A helical minibinder against a Moraxella DUF4440 protein

The target was a DUF4440 domain-containing protein from Moraxella. Its site combined a helical stretch rich in leucine and alanine with a more polar surface of amide and charged side chains. Every structure and binding outcome described here came from prediction, and none from measurement.

Target sequence: MKNNTRHFLKKTVNASLLTAAIGTLGKLSGKNLGKGLSLGLFIGALGVQSLITTPAYAISEKDIGGYASAMTAAANNQNIAQISKLIADDAIISLSRNNKTTSLDKEGYLQLLQKSWAKASNYRYHINISDVVVTGNQARAQVTTTETWTQDGKPVKITTSSRATLSQSGANAVLLRSVAQVTVD

Starting binder sequence: QPIILSPEELDILFDRMEFAAEQIKMLMEKLAKGTKNIDEKAENLEFYVSKLMSLLRIYERHEKSQQ

Predicted starting complex, target first:
């Protein structure tokens, strides 16, 4: 009973919320609300057709540096949409702390990150990528990240040391796999 | 196309729909108040709107499989 009621109410509430959100986005873009279809307001013209083609070339160190720069900018702005562009849709991210390991798909990782940011003030992110080994359209690398913020008046510092696999996806290198050890200071 | 979700997968689906809806609501409130970083918040609002729509489509395919 409760689950069926929850499903119905959540579906109805979410539909109303979506309609209101689409209206808000339309007003912000300066375009008419009447486009109707949710994604039509945000899809660029056919100029992305060349980006649909999967590149058949090797991932470069420039692509890896671009990933580091883009991740730094996205994280320091707490921009989940930009983080999402840097994570492969089929990514698996394993996080280990205190001998407990959690494996997250892309959506689970993004949700975890957003929940952490919601509690953070003065958030800072730094990434270092080293020991890069390129094989075709993939690279394996050592990735160390440091995150600092204030939460409930207390400083938080998290250092993550990982072995990551980056892959070429369209115009960008994206995170495909990560096996990470997390240290909370 | 039909999708059959386990009870555990349904719980995860609803958790993710709830989370996306919470983010949409928060972002709409901040944008209405005239907050800073309007472009970034609009981009994030678009992201969560797209996510919630995708999750609802998955739920609809599951519901059709139960007929």
């Amino acid at each position: 009973m409760k689950n069926n009621t929850r499903h119905f109410l959540k579906k109805t509430v979410n539909a109303s919320l979506l309609t209101a959100a689409i209206g808000t986005l339309g007003k912000l873009s300066g375009k008419n609300l009447g486009k109707g279809l949710s994604l039509g307001l945000f899809i660029g013209a056919l100029g992305v057709q060349s980006l649909i083609t999967t590149p058949a070339y090797a991932i470069s160190e420039k692509d890896i540096g671009g990933y580091a720069s883009a991740m730094t900018a996205a994280a320091n702005n707490q921009n989940i949409a930009q983080i999402s562009k840097l994570i492969a849709d089929d990514a698996i991210i394993s996080l280990s702390r205190n001998n407990k390991t959690t494996s997250l798909d892309k959506e689970g990782y993004l949700q975890l990150l957003q929940k952490s940011w919601a509690k953070a003030s003065n958030y800072r992110y730094h990434i270092n990528i080293s020991d890069v080994v390129v094989t075709g359209n993939q690279a394996r690398a050592q990735v160390t990240t440091t995150e600092t913020w204030t939460q409930d008046g207390k400083p938080v510092k998290i250092t993550t040391s990982s072995r990551a696999t980056l892959s070429q996806s369209g115009a960008n290198a994206v995170l495909l796999r990560s096996v990470a050890q997390v240290t909370v200071d | 196309q039909p999708i059959i979700l386990s009870p555990e997968e349904l719980d995860i689906l609803f958790d993710r729909m709830e989370f996306a809806a919470e983010q949409i609501k928060m972002l709409m409130e901040k944008l209405a108040k005239g907050t800073k970083n309007i472009d970034e918040k609009a981009e994030n609002l678009e992201f969560y709107v797209s996510k919630l729509m995708s999750l609802l489509r998955i739920y609809e395919r599951h519901e059709k499989s139960q007929q």

The 67-residue binder met the site with two helices. It served as the first incumbent, the best design so far, from which each new design was made and against which it was judged.

The design carrying F14A and F47L was predicted to underperform the incumbent. In the binder, F14 of the first helix had rested against target H7, and F47 of the second against target I80, A81 and S84. With both rings gone, the binder could not be placed reliably. Lost packing was a plausible cause, though this design did not separate the two mutations.

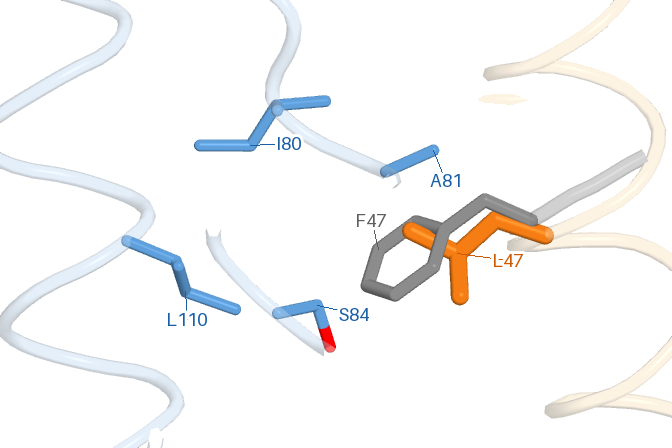
F47L beside target I80, A81, S84 and L110, with the old side chain in gray, the new one in orange and target residues in blue. In every panel, a dashed line is a polar contact in that particular model; a bond that most other predictions lack is treated as absent in the text.

The computed outcome of S50R was no real change in binding. S50, on the second helix, had made no lasting contact, whereas arginine reached target L41. Binder V49 also met L41, but binder E46 lost touch with target F42. The gains and the loss may have cancelled, and the mutation was not kept.

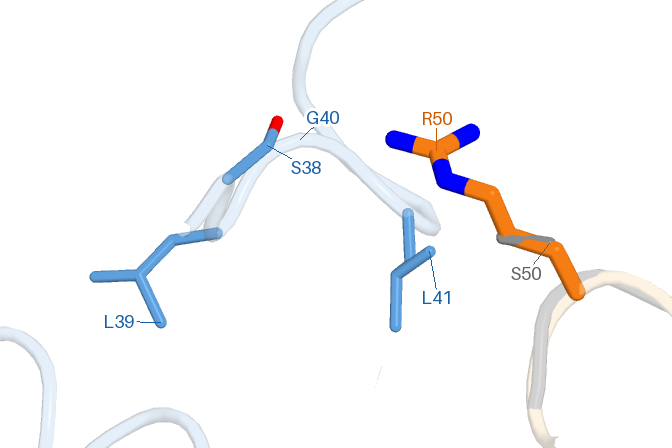
S50R near target S38, L39, G40 and L41.

R16H and Y59N, applied together, yielded a far looser predicted binder. Binder R16 had formed a salt bridge with target D105 and leaned on E107, while binder Y59 had hydrogen-bonded to target H7. No dependable complex emerged. Histidine, shorter and mostly neutral, would struggle to preserve the salt bridge, although its effect was not isolated.

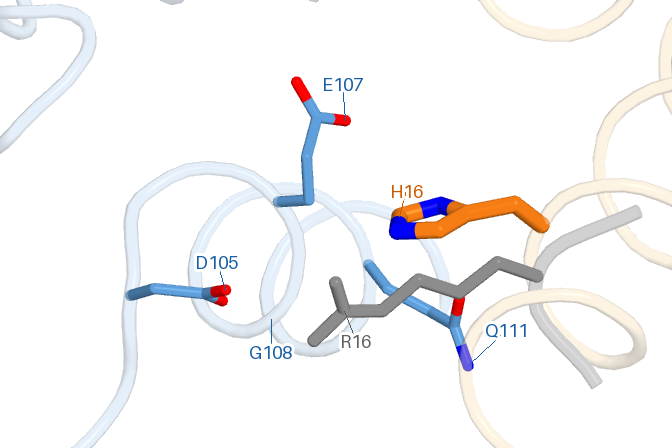
R16H laid onto the incumbent's pose, near target D105, E107, G108 and Q111.

F19T and M28F left the binder much weaker in prediction, with no well-defined position on the target. On its first helix, F19 had lain across target Q111, Q114 and K115, and M28 against target A20 and A21. Threonine offers less surface than a ring, and rigid phenylalanine may fit poorly where methionine can bend. Either could have accounted for the loss.

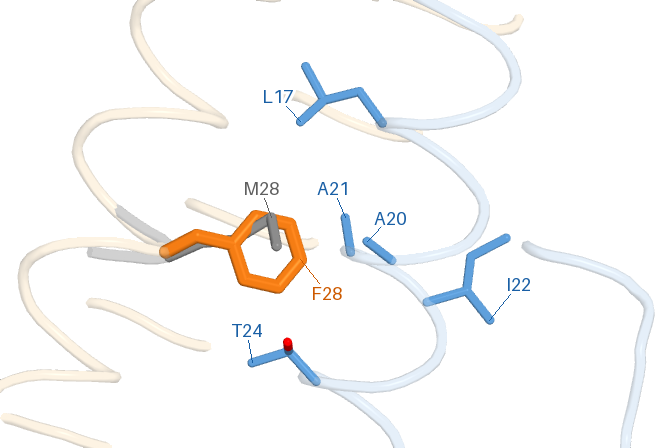
M28F superimposed on the incumbent's pose, among target L17, A20, A21, I22 and T24.

When M28Q was applied alone, binding was expected to weaken sharply, and the binder's placement became uncertain. Glutamine has roughly the reach of methionine, but its amide would find no hydrogen-bond partner in the methyl groups of target A20 and A21. This suggested that the patch favored a nonpolar side chain.

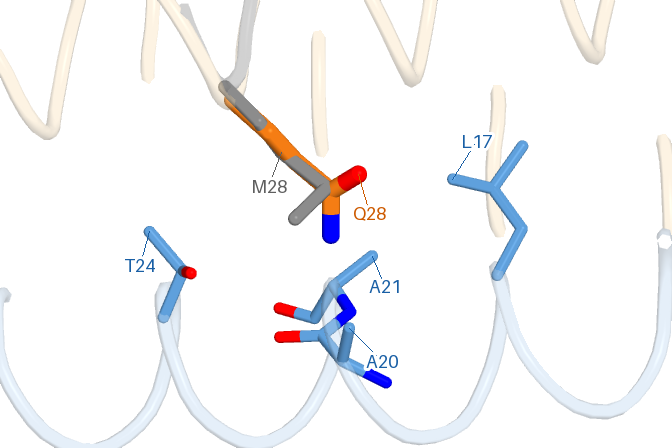
M28Q laid onto the incumbent's pose, facing target L17, A20, A21 and T24.

The design carrying E43Q and L52K fell far below the incumbent in predicted binding and gave no trustworthy complex. On the binder's second helix, E43 had hydrogen-bonded to target N79 and Q82 and paired with K85, while L52 had nestled against target N14 and L18. One mutation removed a charge and the other brought a charge beside a target leucine. The latter seemed chemically costlier, but their shares remained unknown.

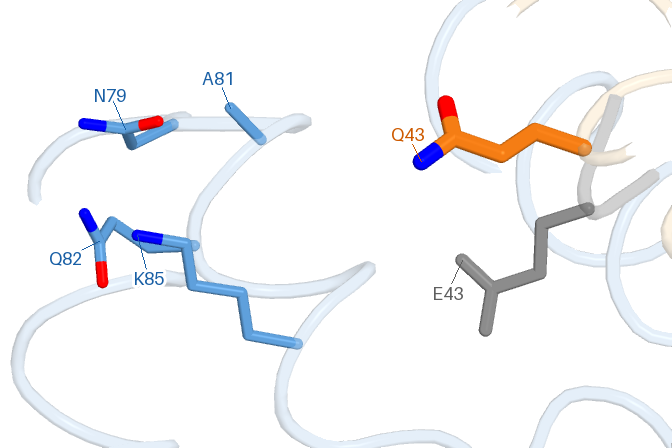
E43Q beside target N79, A81, Q82 and K85.

The outcome of F47L by itself was a large predicted loss of binding. No clear binding mode remained, suggesting that leucine, although hydrophobic, could not replace the broad ring over target I80, A81 and S84. The contacts did not explain why the loss had been milder in the company of F14A.

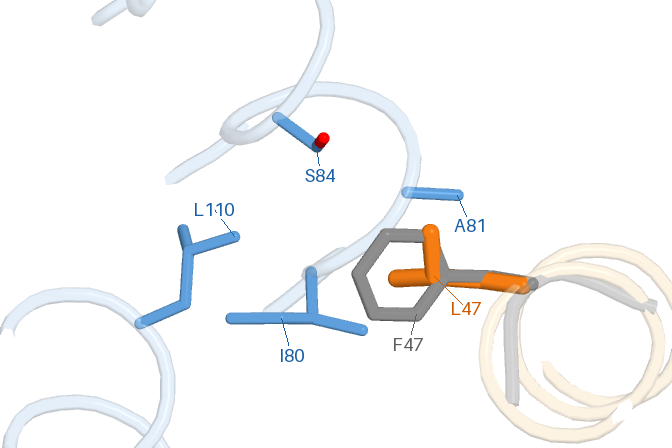
F47L superimposed on the incumbent's pose, against target I80, A81, S84 and L110.

I38P and Y59N, applied together, yielded a far tighter predicted binder, which became the incumbent. Binder I38, at the start of the second helix, had only grazed target L28. Proline made no steady contact, and binder N59 gave up the tyrosine's hydrogen bond and packing with target H7, so the contacts did not explain the gain. Proline often suits the first turn of a helix and may have steadied it, but neither mutation was tested alone. Since Y59N could be accommodated here, R16H became the likelier cause of the earlier loss.

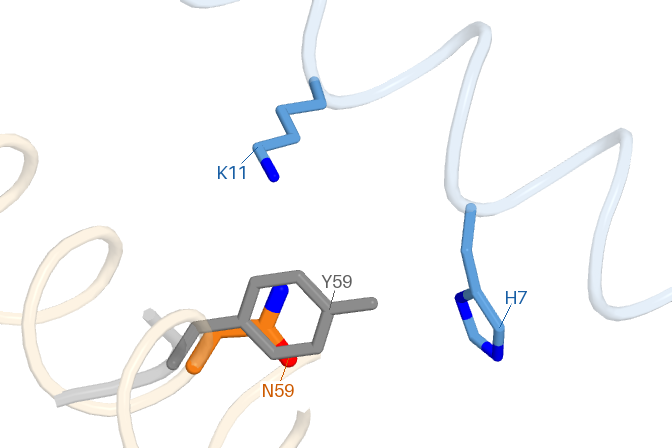
Y59N near target H7 and K11.

E40S left the binder much stronger in prediction and was carried forward with I38P and Y59N. Early in the second helix, glutamate had touched target N77; serine instead sat against target N79 and hydrogen-bonded to it. Binder N44 gained packing with N79 and hydrogen bonds to the target backbone at Q78 and I80, while binder E43 lost its contact with target A81 and its salt bridge to K85. The smaller side chain apparently let the helix settle more closely against this target loop.

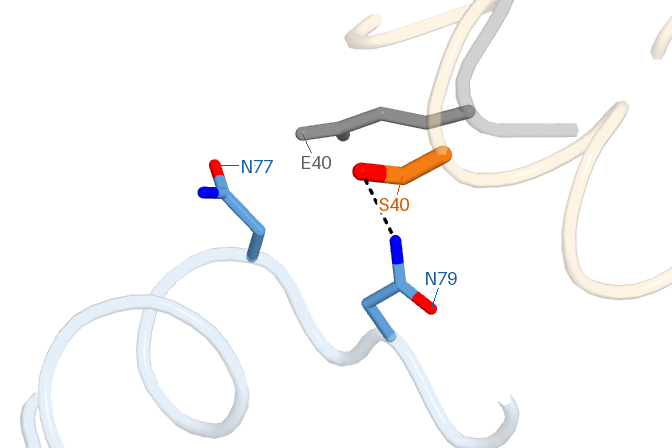
E40S beside target N77 and N79.

When N44Y was applied to the new incumbent, binding was expected to weaken greatly. The binder's asparagine had hydrogen-bonded to the target backbone at Q78, I80 and A81, and the tyrosine variant could not be positioned with confidence. A compact amide can both donate and accept hydrogen bonds at close range, whereas the long aromatic side chain probably overshot those partners and crowded the loop.

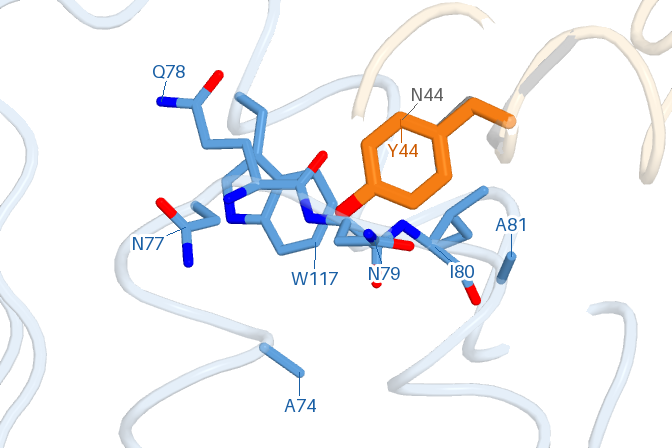
N44Y laid onto the incumbent's pose, among target N77, Q78, N79, I80, A81 and W117.

The design carrying K51H was predicted to bind less well than the incumbent. Lysine on the second helix had formed a salt bridge with target E107. Histidine still touched that glutamate and hydrogen-bonded to it, and binder R16 gained a salt bridge to it. These contacts apparently did not make up for the long, positively charged lysine.

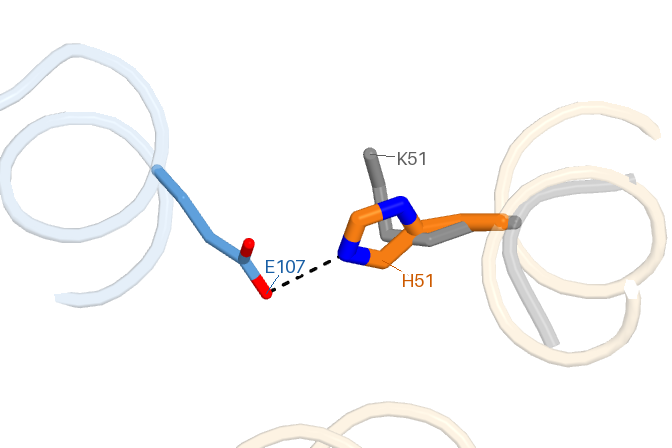
K51H facing target E107.

The modelled outcome of F19H with N37S was a severe loss of binding, with no settled arrangement of the complex. N37, in the binder's loop, had only brushed target N77, whereas binder F19 had covered target Q111, Q114 and K115. Both designs that replaced F19 fared badly, consistent with a nonpolar ring suiting the carbon stems of those polar residues, but each carried another mutation.

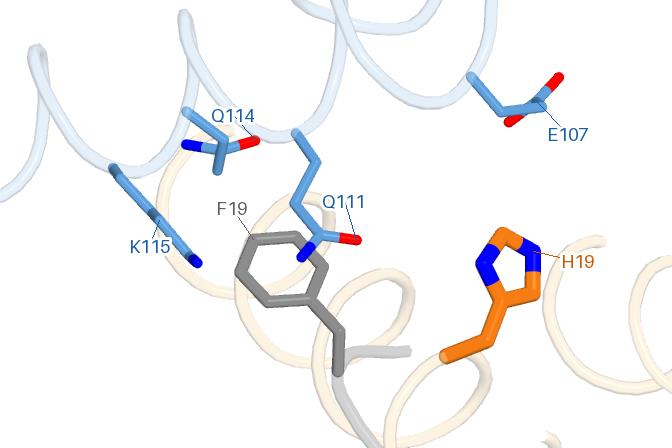
F19H superimposed on the incumbent's pose, near target E107, Q111, Q114 and K115.

V49F, applied to the incumbent, yielded a looser predicted binder. Valine on the second helix had fitted against target L18 and L25; phenylalanine met L18 and A21, and the binder shifted. Binder F14 moved from target H7 to R6, binder E63 replaced E18 as the partner of target K10, and binder K25 left target L17. The larger ring seemed to make room for itself by displacing the rest of the interface.

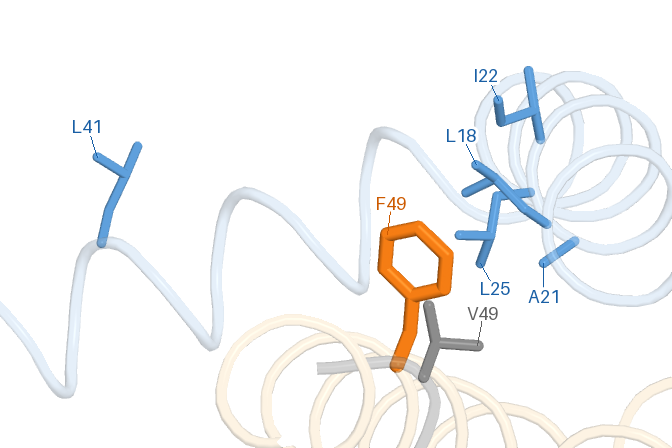
V49F among target L18, A21, I22, L25 and L41.

F47K left the binder far weaker by computation and without a reliable placement. Lysine put a flexible, charged chain where the ring had covered target I80, A81 and S84. Taken with F47L, this suggested that the position needed both the nonpolar character and the shape of phenylalanine.

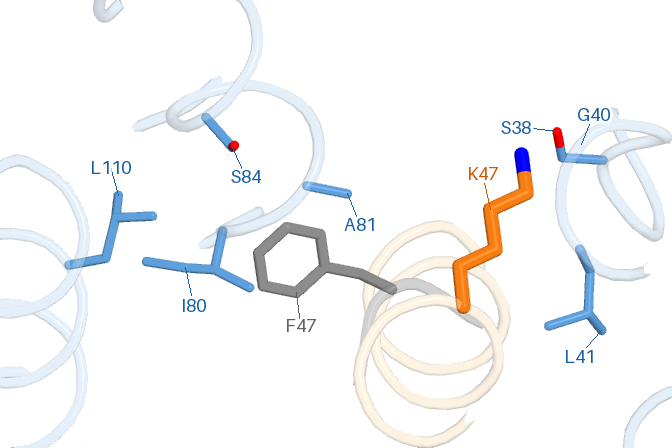
F47K laid onto the incumbent's pose, near target L41, I80, A81, S84 and L110.

When L52V was applied, binding was predicted to drop steeply, and no convincing complex remained. Valine is still hydrophobic, but it is shorter than leucine and branches next to the backbone, which helices tolerate less well. It probably failed to span the gap to target N14 and L18.

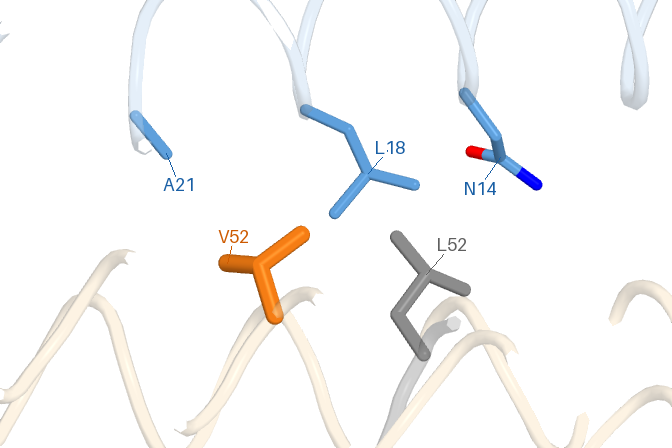
L52V superimposed on the incumbent's pose, facing target N14, L18 and A21.

The design carrying L31K and D39A was predicted to underperform the incumbent by a wide margin. L31, on the binder's first helix, had lain against target L28, while D39, on the second, had only skimmed target L33 and G34. The variant's position was unresolved. Disrupting the contact between leucines was one plausible cause, and losing an aspartate that could stabilize the start of a helix was another.

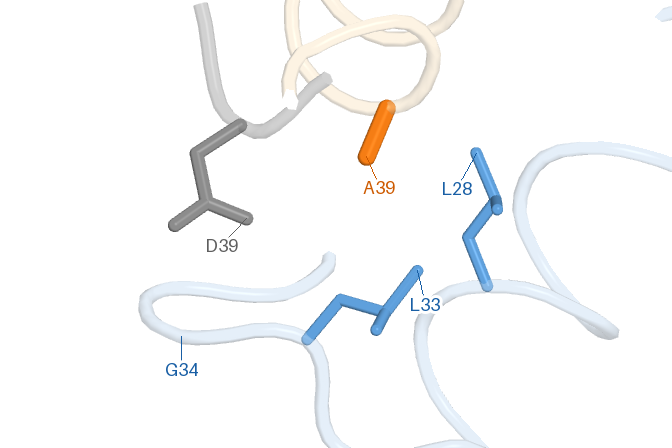
D39A near target L28, L33 and G34.

The outcome of N37G with M53L was a large computed loss of binding, again with an uncertain complex. Binder N37 had made only glancing contact with target N77, and binder M53, on the second helix, had pressed against target L18. Glycine may have loosened the binder's loop, or branched leucine may have fitted less well than methionine; the design could not distinguish the two.

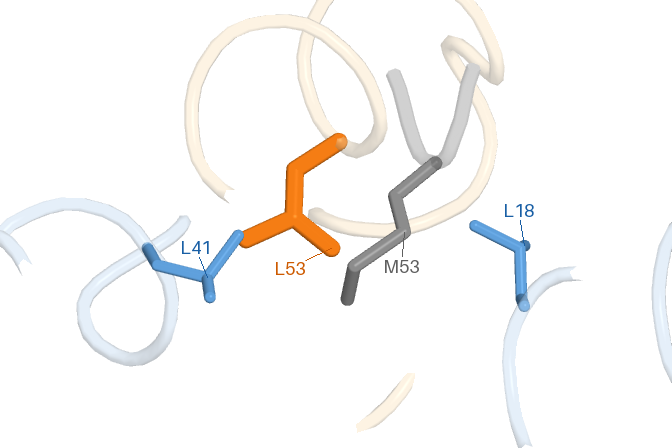
M53L laid onto the incumbent's pose, beside target L18 and L41.

The best design overall carried I38P, E40S and Y59N. It was predicted to bind far better than the starting design, through a confidently modelled interface.

Final binder sequence: QPIILSPEELDILFDRMEFAAEQIKMLMEKLAKGTKNPDSKAENLEFYVSKLMSLLRINERHEKSQQ

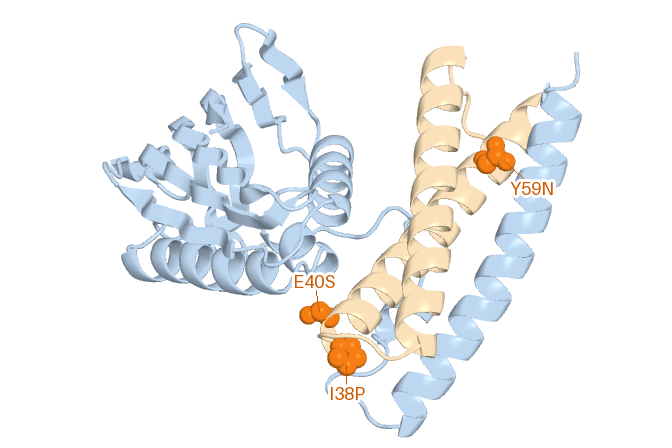
The whole final complex, with the target in pale blue, the binder in pale orange and the side chains that differ from the start as orange spheres.

The predictions favored a binder that met the target's leucine-rich stretch with closely sized nonpolar side chains. Single mutations supported M28, V49 and L52 in the binder, as well as the F47 ring over target I80, A81 and S84. The case for binder F19, L31 and M53 rested on paired mutations and was less certain.

On the polar surface, they favored small hydrogen-bonding residues, binder S40 and N44, against the target loop around N79, and positive charge from binder K51 and probably R16 opposite target E107 and D105. Binder P38 and N59 were favored as a pair, although neither held a steady contact. The changes to avoid were added bulk at binder positions 44 and 49, a shorter side chain at 52, loss of the ring at 47, and polar or charged groups in place of nonpolar packing.